Student: One glutamate stands out on this patch of target helices and strands, because it is the only acidic residue there, set among lysines and greasy side chains. The target is a polymerase beta nucleotidyltransferase domain-containing protein from unclassified Candidatus Aminicenantes, and the binder is an antibody Fv. Here are the starting sequences.

Target: MKKEIIKKIQEHLSLRKEILFAYLYGSFLEGKDFKDIDVGIYLDEEKLTRIDSIDYEITLSLSLQKEIKIPFDVKIINLAPLSFKYHVTLGYLLFCRDEAKREEFLCHTWMLYFDFLPAAKNYLKEVLYD

Starting heavy and light chains: VH: QVQLVQSGAEVKKPGSSVKVSCKASGGNFFIYPISWVRQAPGQGLEWMGSIDVVFDTANYAQKFQGRVTITADESTSTAYMELSSLRSEDTAVYYCARLDHFGLEHWGQGTLVTVSS VL: DIQMTQSPSSVSASVGDRVTITCRASQGVGIFLNWYQQKPGKAPKLLIYAVSQLASGVPSRFSGSGSGTDFTLTISSLQPEDFATYYCQQGKSGITFGQGTKVEIK

Structure prediction before any mutation:
Amino acid sequence: MKKEIIKKIQEHLSLRKEILFAYLYGSFLEGKDFKDIDVGIYLDEEKLTRIDSIDYEITLSLSLQKEIKIPFDVKIINLAPLSFKYHVTLGYLLFCRDEAKREEFLCHTWMLYFDFLPAAKNYLKEVLYD
Amino acid sequence: QVQLVQSGAEVKKPGSSVKVSCKASGGNFFIYPISWVRQAPGQGLEWMGSIDVVFDTANYAQKFQGRVTITADESTSTAYMELSSLRSEDTAVYYCARLDHFGLEHWGQGTLVTVSS
Amino acid sequence: DIQMTQSPSSVSASVGDRVTITCRASQGVGIFLNWYQQKPGKAPKLLIYAVSQLASGVPSRFSGSGSGTDFTLTISSLQPEDFATYYCQQGKSGITFGQGTKVEIK
């Protein structure tokens, strides 16, 4: 059941103190057919400077898969592209241990995205419709 | 597509309880919180509480803490609000609403609850 | 709870007038500030979210602005269909509505 899987993911991730907050997103969340479970994580900034991000993502994905028996795709979102950060933050919040940092991240991401969106729409109109 | 359909109007006596249902269709029920908002005749909107369906955790406005219980049944895609120890001041239209990403975008039609002797 | 105070409580205006409604929060609410329109006998309708973003189908004569604790809804040229009551709402900590502003057409 998806609720029980979500609870297990939350429990697994919340034990890692360097993860300040995490989002579930993608096809697992939106539908019944999925190949893997997409998770976006925000790391403590000091820890982020001391790790290999790709190794961290892979190791955590495999740790989750070992426990839950479903493939995972874990992504660090701290410095991800704006559009990716926006869409991940529309997902389901699994947990948060630093609400101030999360609110700062959301406000910055969403404000930038909303400023970008009108310009992107206007450009497409000019290119596609004369 | 997303529709919230509420149970019908009720007439209740002071001191009793009322339980209003809110059935969701068209969309993913369990990832969006369901909120309950009431409006007394001629008055403004008053948030009562919300429920996170995944963790079955409700958050209540301080005014209603202890008198309101909000629950959800994922198998039937239905949320419930129960208000106890009813008084004449509880006469109102009770709305359920779904909190999408940014706001309460989908509202039920409202349920009139009349509390009179 | 975060308290939301709207002003004015009502306004009478003519078609074509500019109408401004203000909303003050008891503490900062960041981007988590929305506006709703409610017509008599109807459920509220989301009008503006995230301070300034128009909800789907909302005419461009509506705009929202503000930051921190002070927010404004503006109707640039009032139309007959804009007769309604308007509510601000914070979503940072629980949900709280302002007391409402009734807009009446002269």
């Amino acid at each position: 059941m998806k609720k029980e899987i979500i609870k297990k993911i939350q429990e697994h991730l919340s034990l890692r103190k360097e993860i300040l907050f995490a989002y579930l997103y993608g096809s697992f969340l939106e539908g019944k057919d999925f190949k893997d479970i997409d998770v976006g994580i925000y790391l403590d900034e000091e820890k982020l400077t001391r790790i290999d991000s790709i190794d961290y993502e892979i190791t955590l994905s495999l740790s989750l898969q070992k426990e839950i028996k479903i493939p995972f795709d874990v992504k660090i979102i701290n410095l991800a592209p704006l559009s990716f950060k926006y869409h991940v933050t529309l997902g389901y919040l699994l947990f948060c241990r630093d609400e101030a940092k999360r609110e700062e991240f959301l406000c910055h991401t969403w404000m930038l995205y909303f400023d970008f969106l009108p310009a992107a729409k206007n450009y497409l109109k000019e290119v596609l419709y004369d | 597509q997303v529709q919230l359909v509420q149970s019908g109007a009720e007439v209740k006596k002071p001191g009793s309880s009322v339980k209003v249902s809110c059935k969701a269709s068209g969309g993913n029920f369990f990832i969006y919180p369901i909120s309950w908002v009431r409006q007394a005749p001629g008055q403004g909107l008053e948030w009562m509480g919300s429920i996170d369906v995944v963790f079955d955790t409700a958050n209540y406005a301080q005014k209603f803490q202890g008198r309101v219980t909000i629950t959800a049944d994922e198998s039937t895609s239905t949320a419930y609000m129960e208000l106890s120890s009813l008084r004449s001041e509880d006469t109102a239209v009770y709305y359920c609403a779904r909190l999408d990403h940014f706001g309460l975008e989908h509202w039920g039609q409202g349920t009139l609850v009349t509390v009179s002797s | 709870d975060i308290q939301m105070t709207q002003s004015p409580s009502s306004v009478s205006a003519s078609v074509g007038d500019r109408v401004t409604i203000t909303c003050r929060a008891s503490q900062g609410v960041g981007i988590f500030l929305n506006w709703y329109q409610q017509k008599p006998g109807k459920a509220p309708k989301l009008l503006i979210y995230a301070v300034s973003q128009l909800a789907s189908g909302v005419p461009s004569r509506f705009s929202g602005s503000g930051s921190g604790t002070d927010f404004t809804l503006t109707i640039s040229s009032l139309q007959p269909e804009d007769f309604a009551t308007y509510y601000c709402q914070q979503g940072k900590s629980g949900i709280t509505f302002g007391q409402g502003t009734k807009v009446e057409i002269k």

Which residue is that glutamate, and what meets it?

Tutor: It is target Glu103, counting sequentially along each chain as shown. Light Lys92, in CDR-L3, forms a salt bridge with it. Nearby, light Ile31 and Phe32 pack against a hydrophobic area including Trp110. The heavy chain covers the rest: Phe102 sits among Tyr86, Leu90, Trp110 and Phe114, while Asp56 pairs with Lys3. Structures and binding effects here are all computed; however plausible, none has been measured.

Student: Take light K92R/S93R first. Lys92 already holds Glu103, while neighbouring Ser93 has no steady target contact. What do two arginines do?

Tutor: They bring a predicted gain, and both changes carry forward. Arg92 keeps the salt bridge and Arg93 adds another to Glu103, although heavy Glu74 loses its own with Lys3. Extra positive charge beside an acid probably helps, but the pair doesn't show which arginine matters.

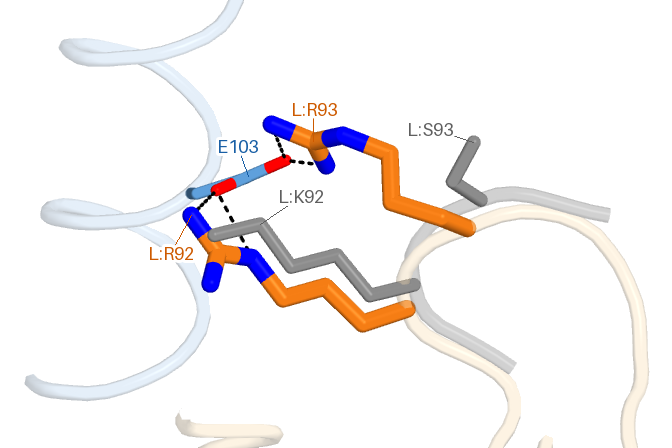
Light K92R/S93R beside target Glu103, with the old side chains in gray, the new ones in orange and the target in blue. Only one of the repeated predictions is pictured each time, with dashes for its possible hydrogen bonds; the text goes by what most predictions agree on, which may be fewer bonds.

Student: Next, heavy N28R/I31V with light R93G. In CDR-H1, Asn28 hydrogen-bonds to the backbone of Leu29 and Ile31 packs against Leu29. The glycine removes the new Arg93 and its salt bridge.

Tutor: Predicted binding is much weaker, so the running best stays. The model can't place this variant reliably, which leaves no new contacts to read. With three changes together, the loss can't be pinned on one.

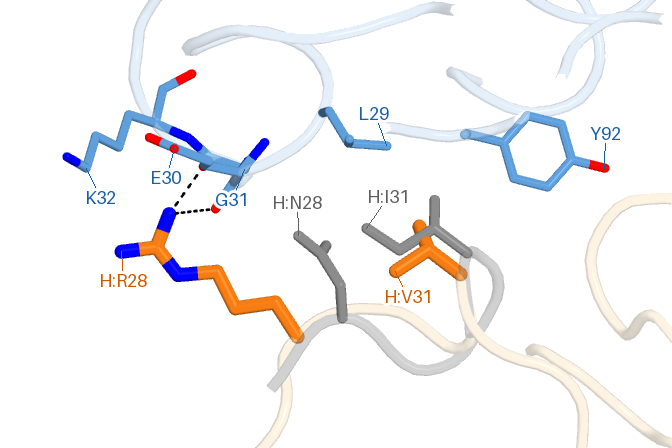
Heavy N28R/I31V near target Leu29 and Tyr92.

Student: What about light I31W/A50S? Ile31, in CDR-L1, touches Cys107, Trp110, Met111 and Phe114; Ala50, in CDR-L2, rests on Phe114.

Tutor: This one is predicted to be very harmful, and neither change is kept. No dependable arrangement emerges for the new side chains. Tryptophan is far bulkier than isoleucine and may not fit, though the serine could share the blame.

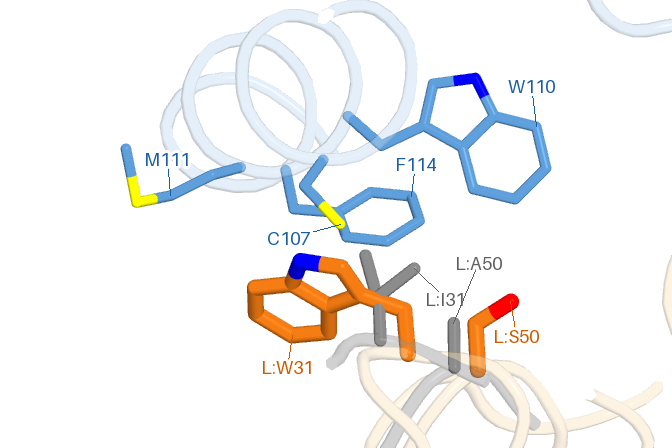
Light I31W/A50S with target Cys107, Trp110, Met111 and Phe114.

Student: Then heavy F102D with light I31T. Phe102, in CDR-H3, packs against Tyr86, Leu90, Trp110 and Phe114, and Ile31 has the contacts we just named.

Tutor: The variant is expected to reduce affinity greatly, so the running best is unchanged. Its interface can't be modelled with confidence. Aspartate puts a charge where a greasy aromatic ring sat, a likely problem, but threonine is changed alongside it.

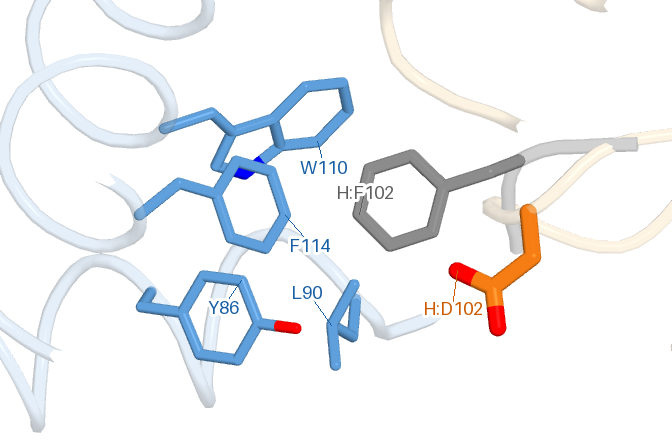
Heavy F102D laid onto the earlier design's pose, with target Tyr86, Leu90, Trp110 and Phe114.

Student: Consider heavy H101L with light I31V. His101 packs on Leu90 and hydrogen-bonds to its backbone. Valine is only slightly smaller than isoleucine.

Tutor: Even so, there is a large predicted loss, and both changes are dropped. Leu101 still packs on Leu90 but can't make the side-chain hydrogen bond, which probably costs something. Val31 keeps Cys107 and Met111 while losing Trp110 and Phe114. The two effects remain tangled.

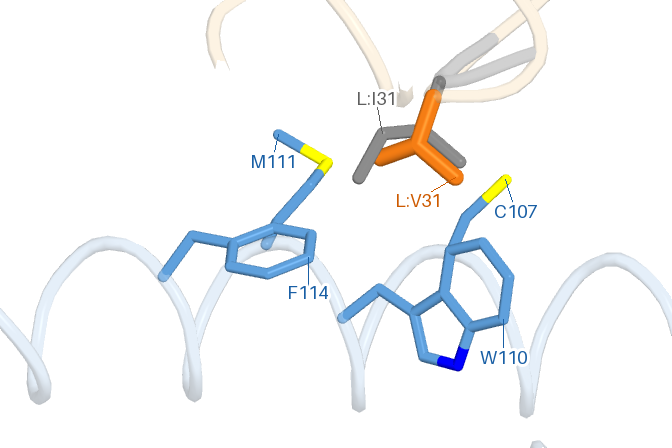
Light I31V with target Cys107, Trp110, Met111 and Phe114.

Student: Heavy F30Y with light R92A? Phe30, in CDR-H1, packs on Lys2 and Ile6, and Arg92 holds Glu103 through a salt bridge.

Tutor: Predicted binding is weaker, and the running best stands. Tyr30 keeps Lys2 but not Ile6, Ala92 merely grazes Glu103, and heavy His101 loses its hydrogen bond. Alanine's lack of charge is a plausible cause, though not an isolated one.

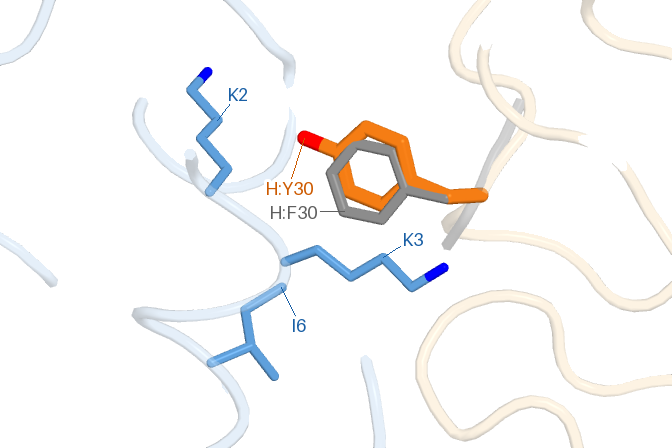
Heavy F30Y with target Lys2, Lys3 and Ile6.

Student: Histidine might suit position 92 better than alanine. Here it comes as light R92H with heavy D52Q. Asp52, in CDR-H2, hydrogen-bonds to Tyr92 of the target and packs on it.

Tutor: The pair is predicted to be strongly harmful, so neither change is carried on. The modelled interface is too uncertain to give contacts for either residue, and nothing here separates the glutamine's effect from the histidine's.

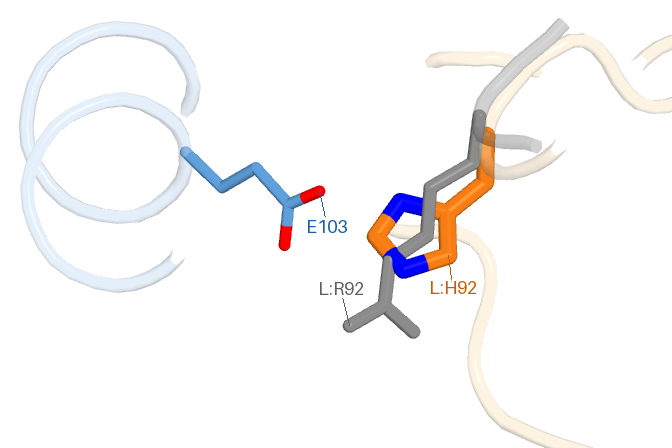
Light R92H beside target Glu103.

Student: Now three heavy-chain changes, N28Q/D52Y/F102I. They replace the Asn28 bond to Leu29's backbone, the Asp52 bond to Tyr92, and Phe102 in its hydrophobic surroundings.

Tutor: A severe predicted loss follows, and the running best is kept. Again there is no reliable placement to examine. Isoleucine is greasy but not aromatic, so losing the ring may matter; the other two changes could be equally responsible.

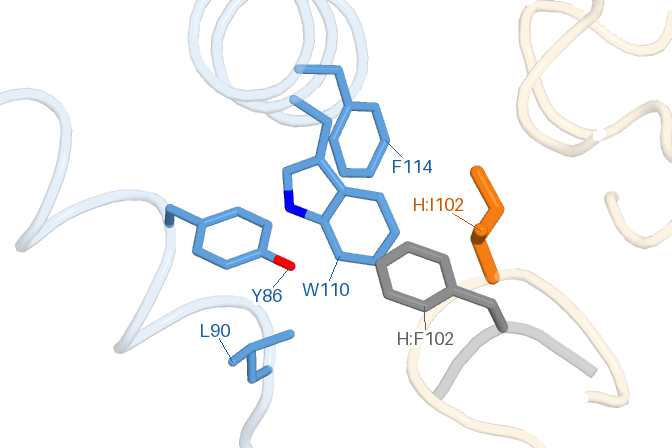
Heavy F102I with target Tyr86, Leu90, Trp110 and Phe114.

Student: Light G30K stands alone. Gly30, in CDR-L1, only brushes Cys107. Does a lysine add anything?

Tutor: It is predicted to be helpful, and Lys30 joins the running best. It packs on Cys107 and forms a salt bridge with Glu103, although light Phe32 gives up its contact with Trp110. The likely reason is opposite charges attracting, and here the gain belongs to a single change.

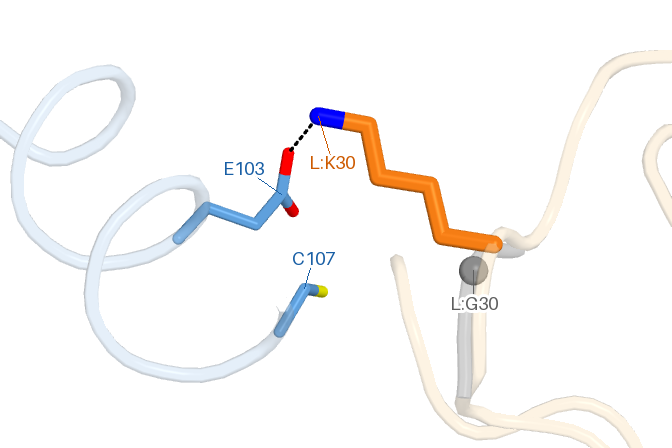
Light G30K with target Glu103 and Cys107.

Student: Next, heavy I31T with light I31F. The same number falls in both chains: heavy Ile31 packs on Leu29, and light Ile31 covers Cys107, Trp110, Met111 and Phe114.

Tutor: The variant is expected to reduce affinity, so both isoleucines stay. Heavy Thr31 still touches Leu29. Light Phe31 reaches Leu106, Cys107 and Trp110, but loses Met111 and Phe114. Contacts are mostly exchanged rather than lost, so they explain the result poorly.

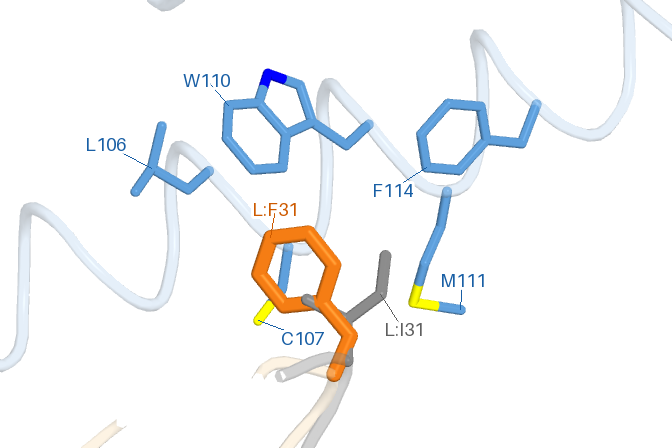
Light I31F from the pairing with heavy I31T, with target Leu106, Cys107, Trp110, Met111 and Phe114.

Student: Light I31F returns with a different partner, heavy H101R. His101 still has its packing and hydrogen bond at Leu90.

Tutor: Predicted binding is weaker again, and neither change is adopted. Arg101 packs on Leu90 without the hydrogen bond. Light Phe31 touches Trp110, Met111 and Phe114 but not Cys107. The missing hydrogen bond is one plausible cause; the phenylalanine may be another.

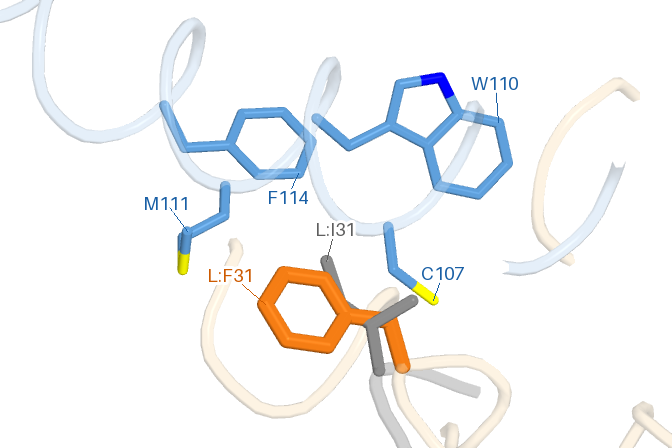
Light I31F from the pairing with heavy H101R, with target Cys107, Trp110, Met111 and Phe114.

Student: Heavy F30L/L99M with light G91T is a mixed set. Phe30 packs on Lys2 and Ile6, while Leu99 in CDR-H3 and Gly91 in CDR-L3 have no steady target contact.

Tutor: Together they give a predicted gain, and all three carry forward. Leu30 packs on Lys2 and Lys3, Met99 and Thr91 still make no steady contact, and light Phe32 touches Trp110 again. These contacts don't show which change helps.

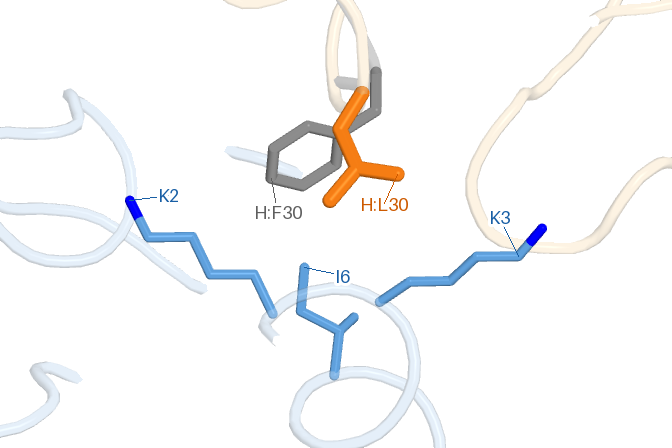
Heavy F30L with target Lys2, Lys3 and Ile6.

Student: Does the exact shape at heavy 30 matter? L30I keeps a greasy side chain where Leu30 touches Lys2 and Lys3.

Tutor: The swap is predicted to be harmless, with essentially no difference, so leucine simply remains. Ile30 touches the same two lysines. The two side chains are alike in size and polarity, which probably explains the tie.

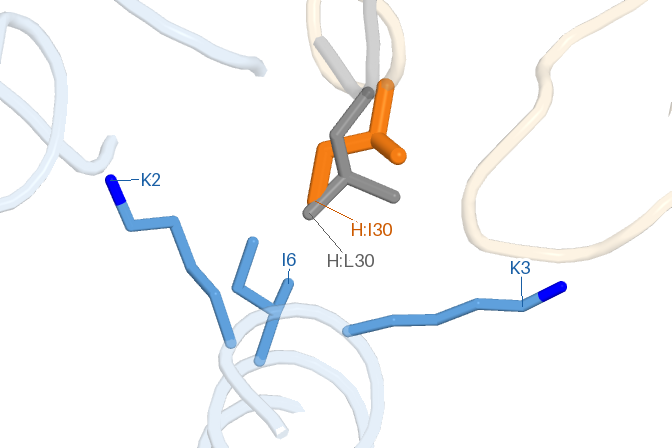
Heavy L30I with target Lys2, Lys3 and Ile6.

Student: Heavy I31Y with light F32E, then. Heavy Ile31 now packs on Leu29 and Tyr92, and light Phe32 on Glu103, Leu106, Cys107 and Trp110.

Tutor: A large predicted loss results, and the running best holds. No trustworthy contacts can be given for either new residue. Placing a glutamate near target Glu103 sets like charges close together, a probable fault, but the tyrosine isn't cleared.

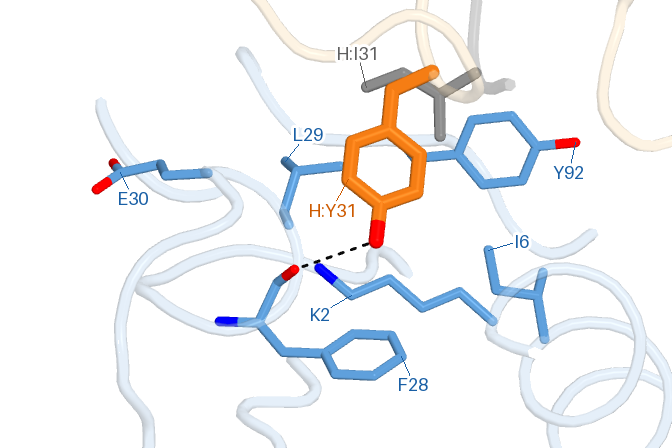
Heavy I31Y with target Leu29, Tyr92 and neighbouring residues.

Student: How about heavy D52T with light R93L? Asp52 hydrogen-bonds to target Tyr92, and Arg93 has its salt bridge to Glu103.

Tutor: Predicted binding is far weaker, so both originals stay. Thr52 packs on Tyr92 without the hydrogen bond, and Leu93 finds no steady contact. Heavy Phe55 also loses Lys7, heavy Phe102 loses Tyr86, and light Phe32 loses Leu106. The lost polar contacts probably contribute, in unknown shares.

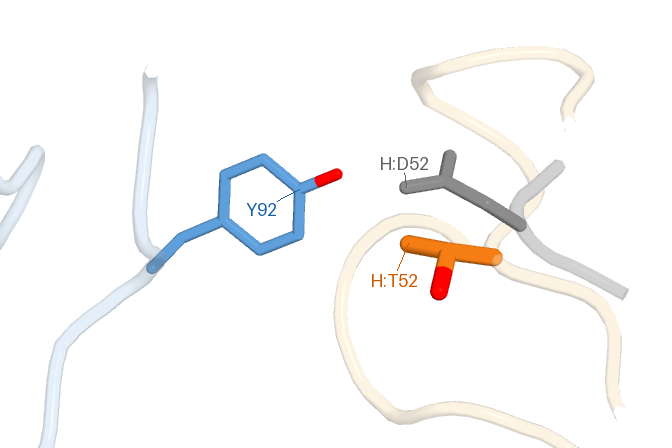
Heavy D52T with target Tyr92.

Student: Heavy F55L with light R92H tries histidine at 92 again. Phe55, in CDR-H2, packs on Lys7, Gln10 and Tyr92.

Tutor: This is predicted to be harmful, and the running best is unchanged. Leu55 only skims Gln10 and Tyr92, and His92 has a hydrogen bond to Glu103 in place of the salt bridge. Leucine's smaller, non-aromatic side chain may cover less, but the histidine is a second suspect.

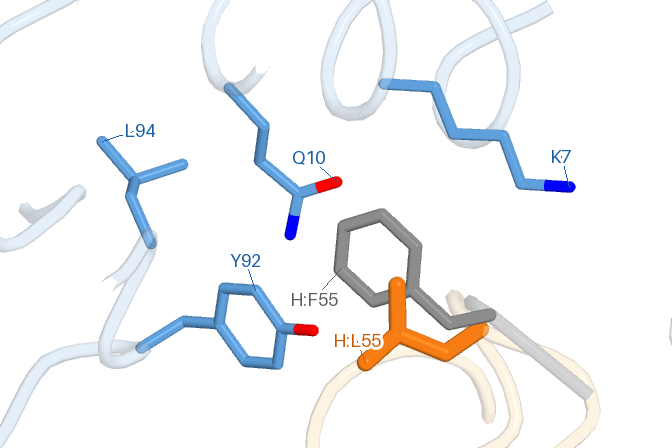
Heavy F55L with target Lys7, Gln10, Tyr92 and Leu94.

Student: Light R93S puts back the starting serine on its own. Is Arg93's salt bridge to Glu103 needed?

Tutor: Apparently not: the change is predicted to be neutral, and the running best keeps its arginine. Ser93 has no steady target contact. Lys30 and Arg92 also pair with Glu103, so a third positive charge may be redundant.

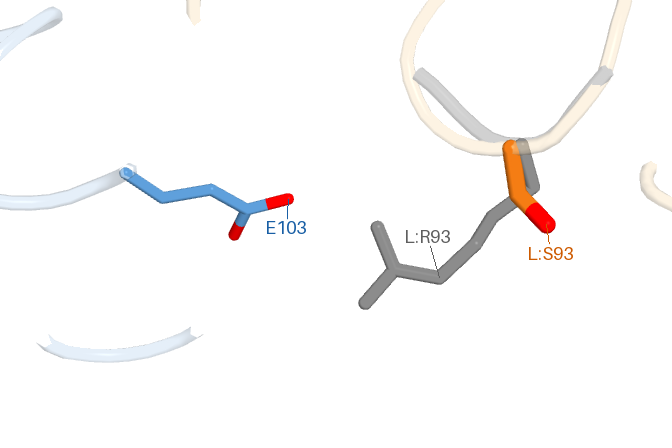
Light R93S beside target Glu103.

Student: So which design leads overall?

Tutor: The running best with heavy F30L/L99M and light G30K/G91T/K92R/S93R. Its predicted gain over the start is large, and its modelled interface is confident.

Final heavy and light chains: VH: QVQLVQSGAEVKKPGSSVKVSCKASGGNFLIYPISWVRQAPGQGLEWMGSIDVVFDTANYAQKFQGRVTITADESTSTAYMELSSLRSEDTAVYYCARMDHFGLEHWGQGTLVTVSS VL: DIQMTQSPSSVSASVGDRVTITCRASQGVKIFLNWYQQKPGKAPKLLIYAVSQLASGVPSRFSGSGSGTDFTLTISSLQPEDFATYYCQQTRRGITFGQGTKVEIK

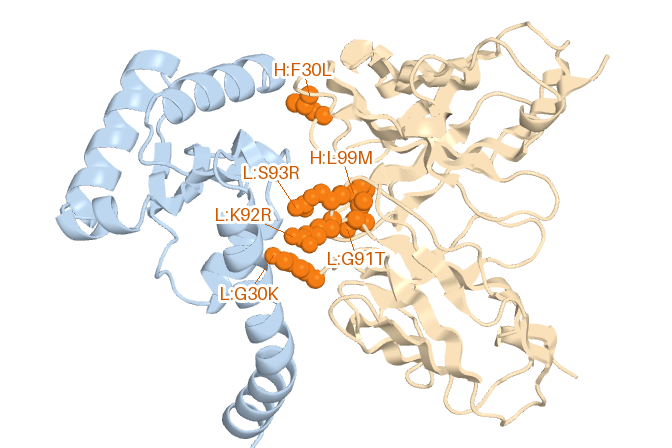
The whole final complex, with the target in pale blue, the binder in pale orange and the side chains that differ from the start as orange spheres.

Student: What does this target want from a binder?

Tutor: The predictions favor positive charge from the light chain at Glu103. Lys30 has the clearest support, having been tested alone. Arg92 is worth keeping, since every variant that replaces it is predicted to be worse, though always with another change. Arg93 looks optional.

Around Trp110 and Phe114, they favor greasy side chains: heavy Phe102, light Ile31 and light Phe32. Charge at 102 or 32 is best avoided, and no replacement for light Ile31 does well, whether larger or smaller. At the other end, heavy 30 accepts leucine or isoleucine over Lys2 and Lys3, and heavy Phe55 seems better left aromatic.

The polar contacts deserve equal care: heavy Asn28 to Leu29's backbone, Asp52 to Tyr92, and His101 to Leu90's backbone. Every variant that changes one of them is predicted to lose affinity. Those changes never come alone, so treat these positions as ones to protect, not as proven essentials.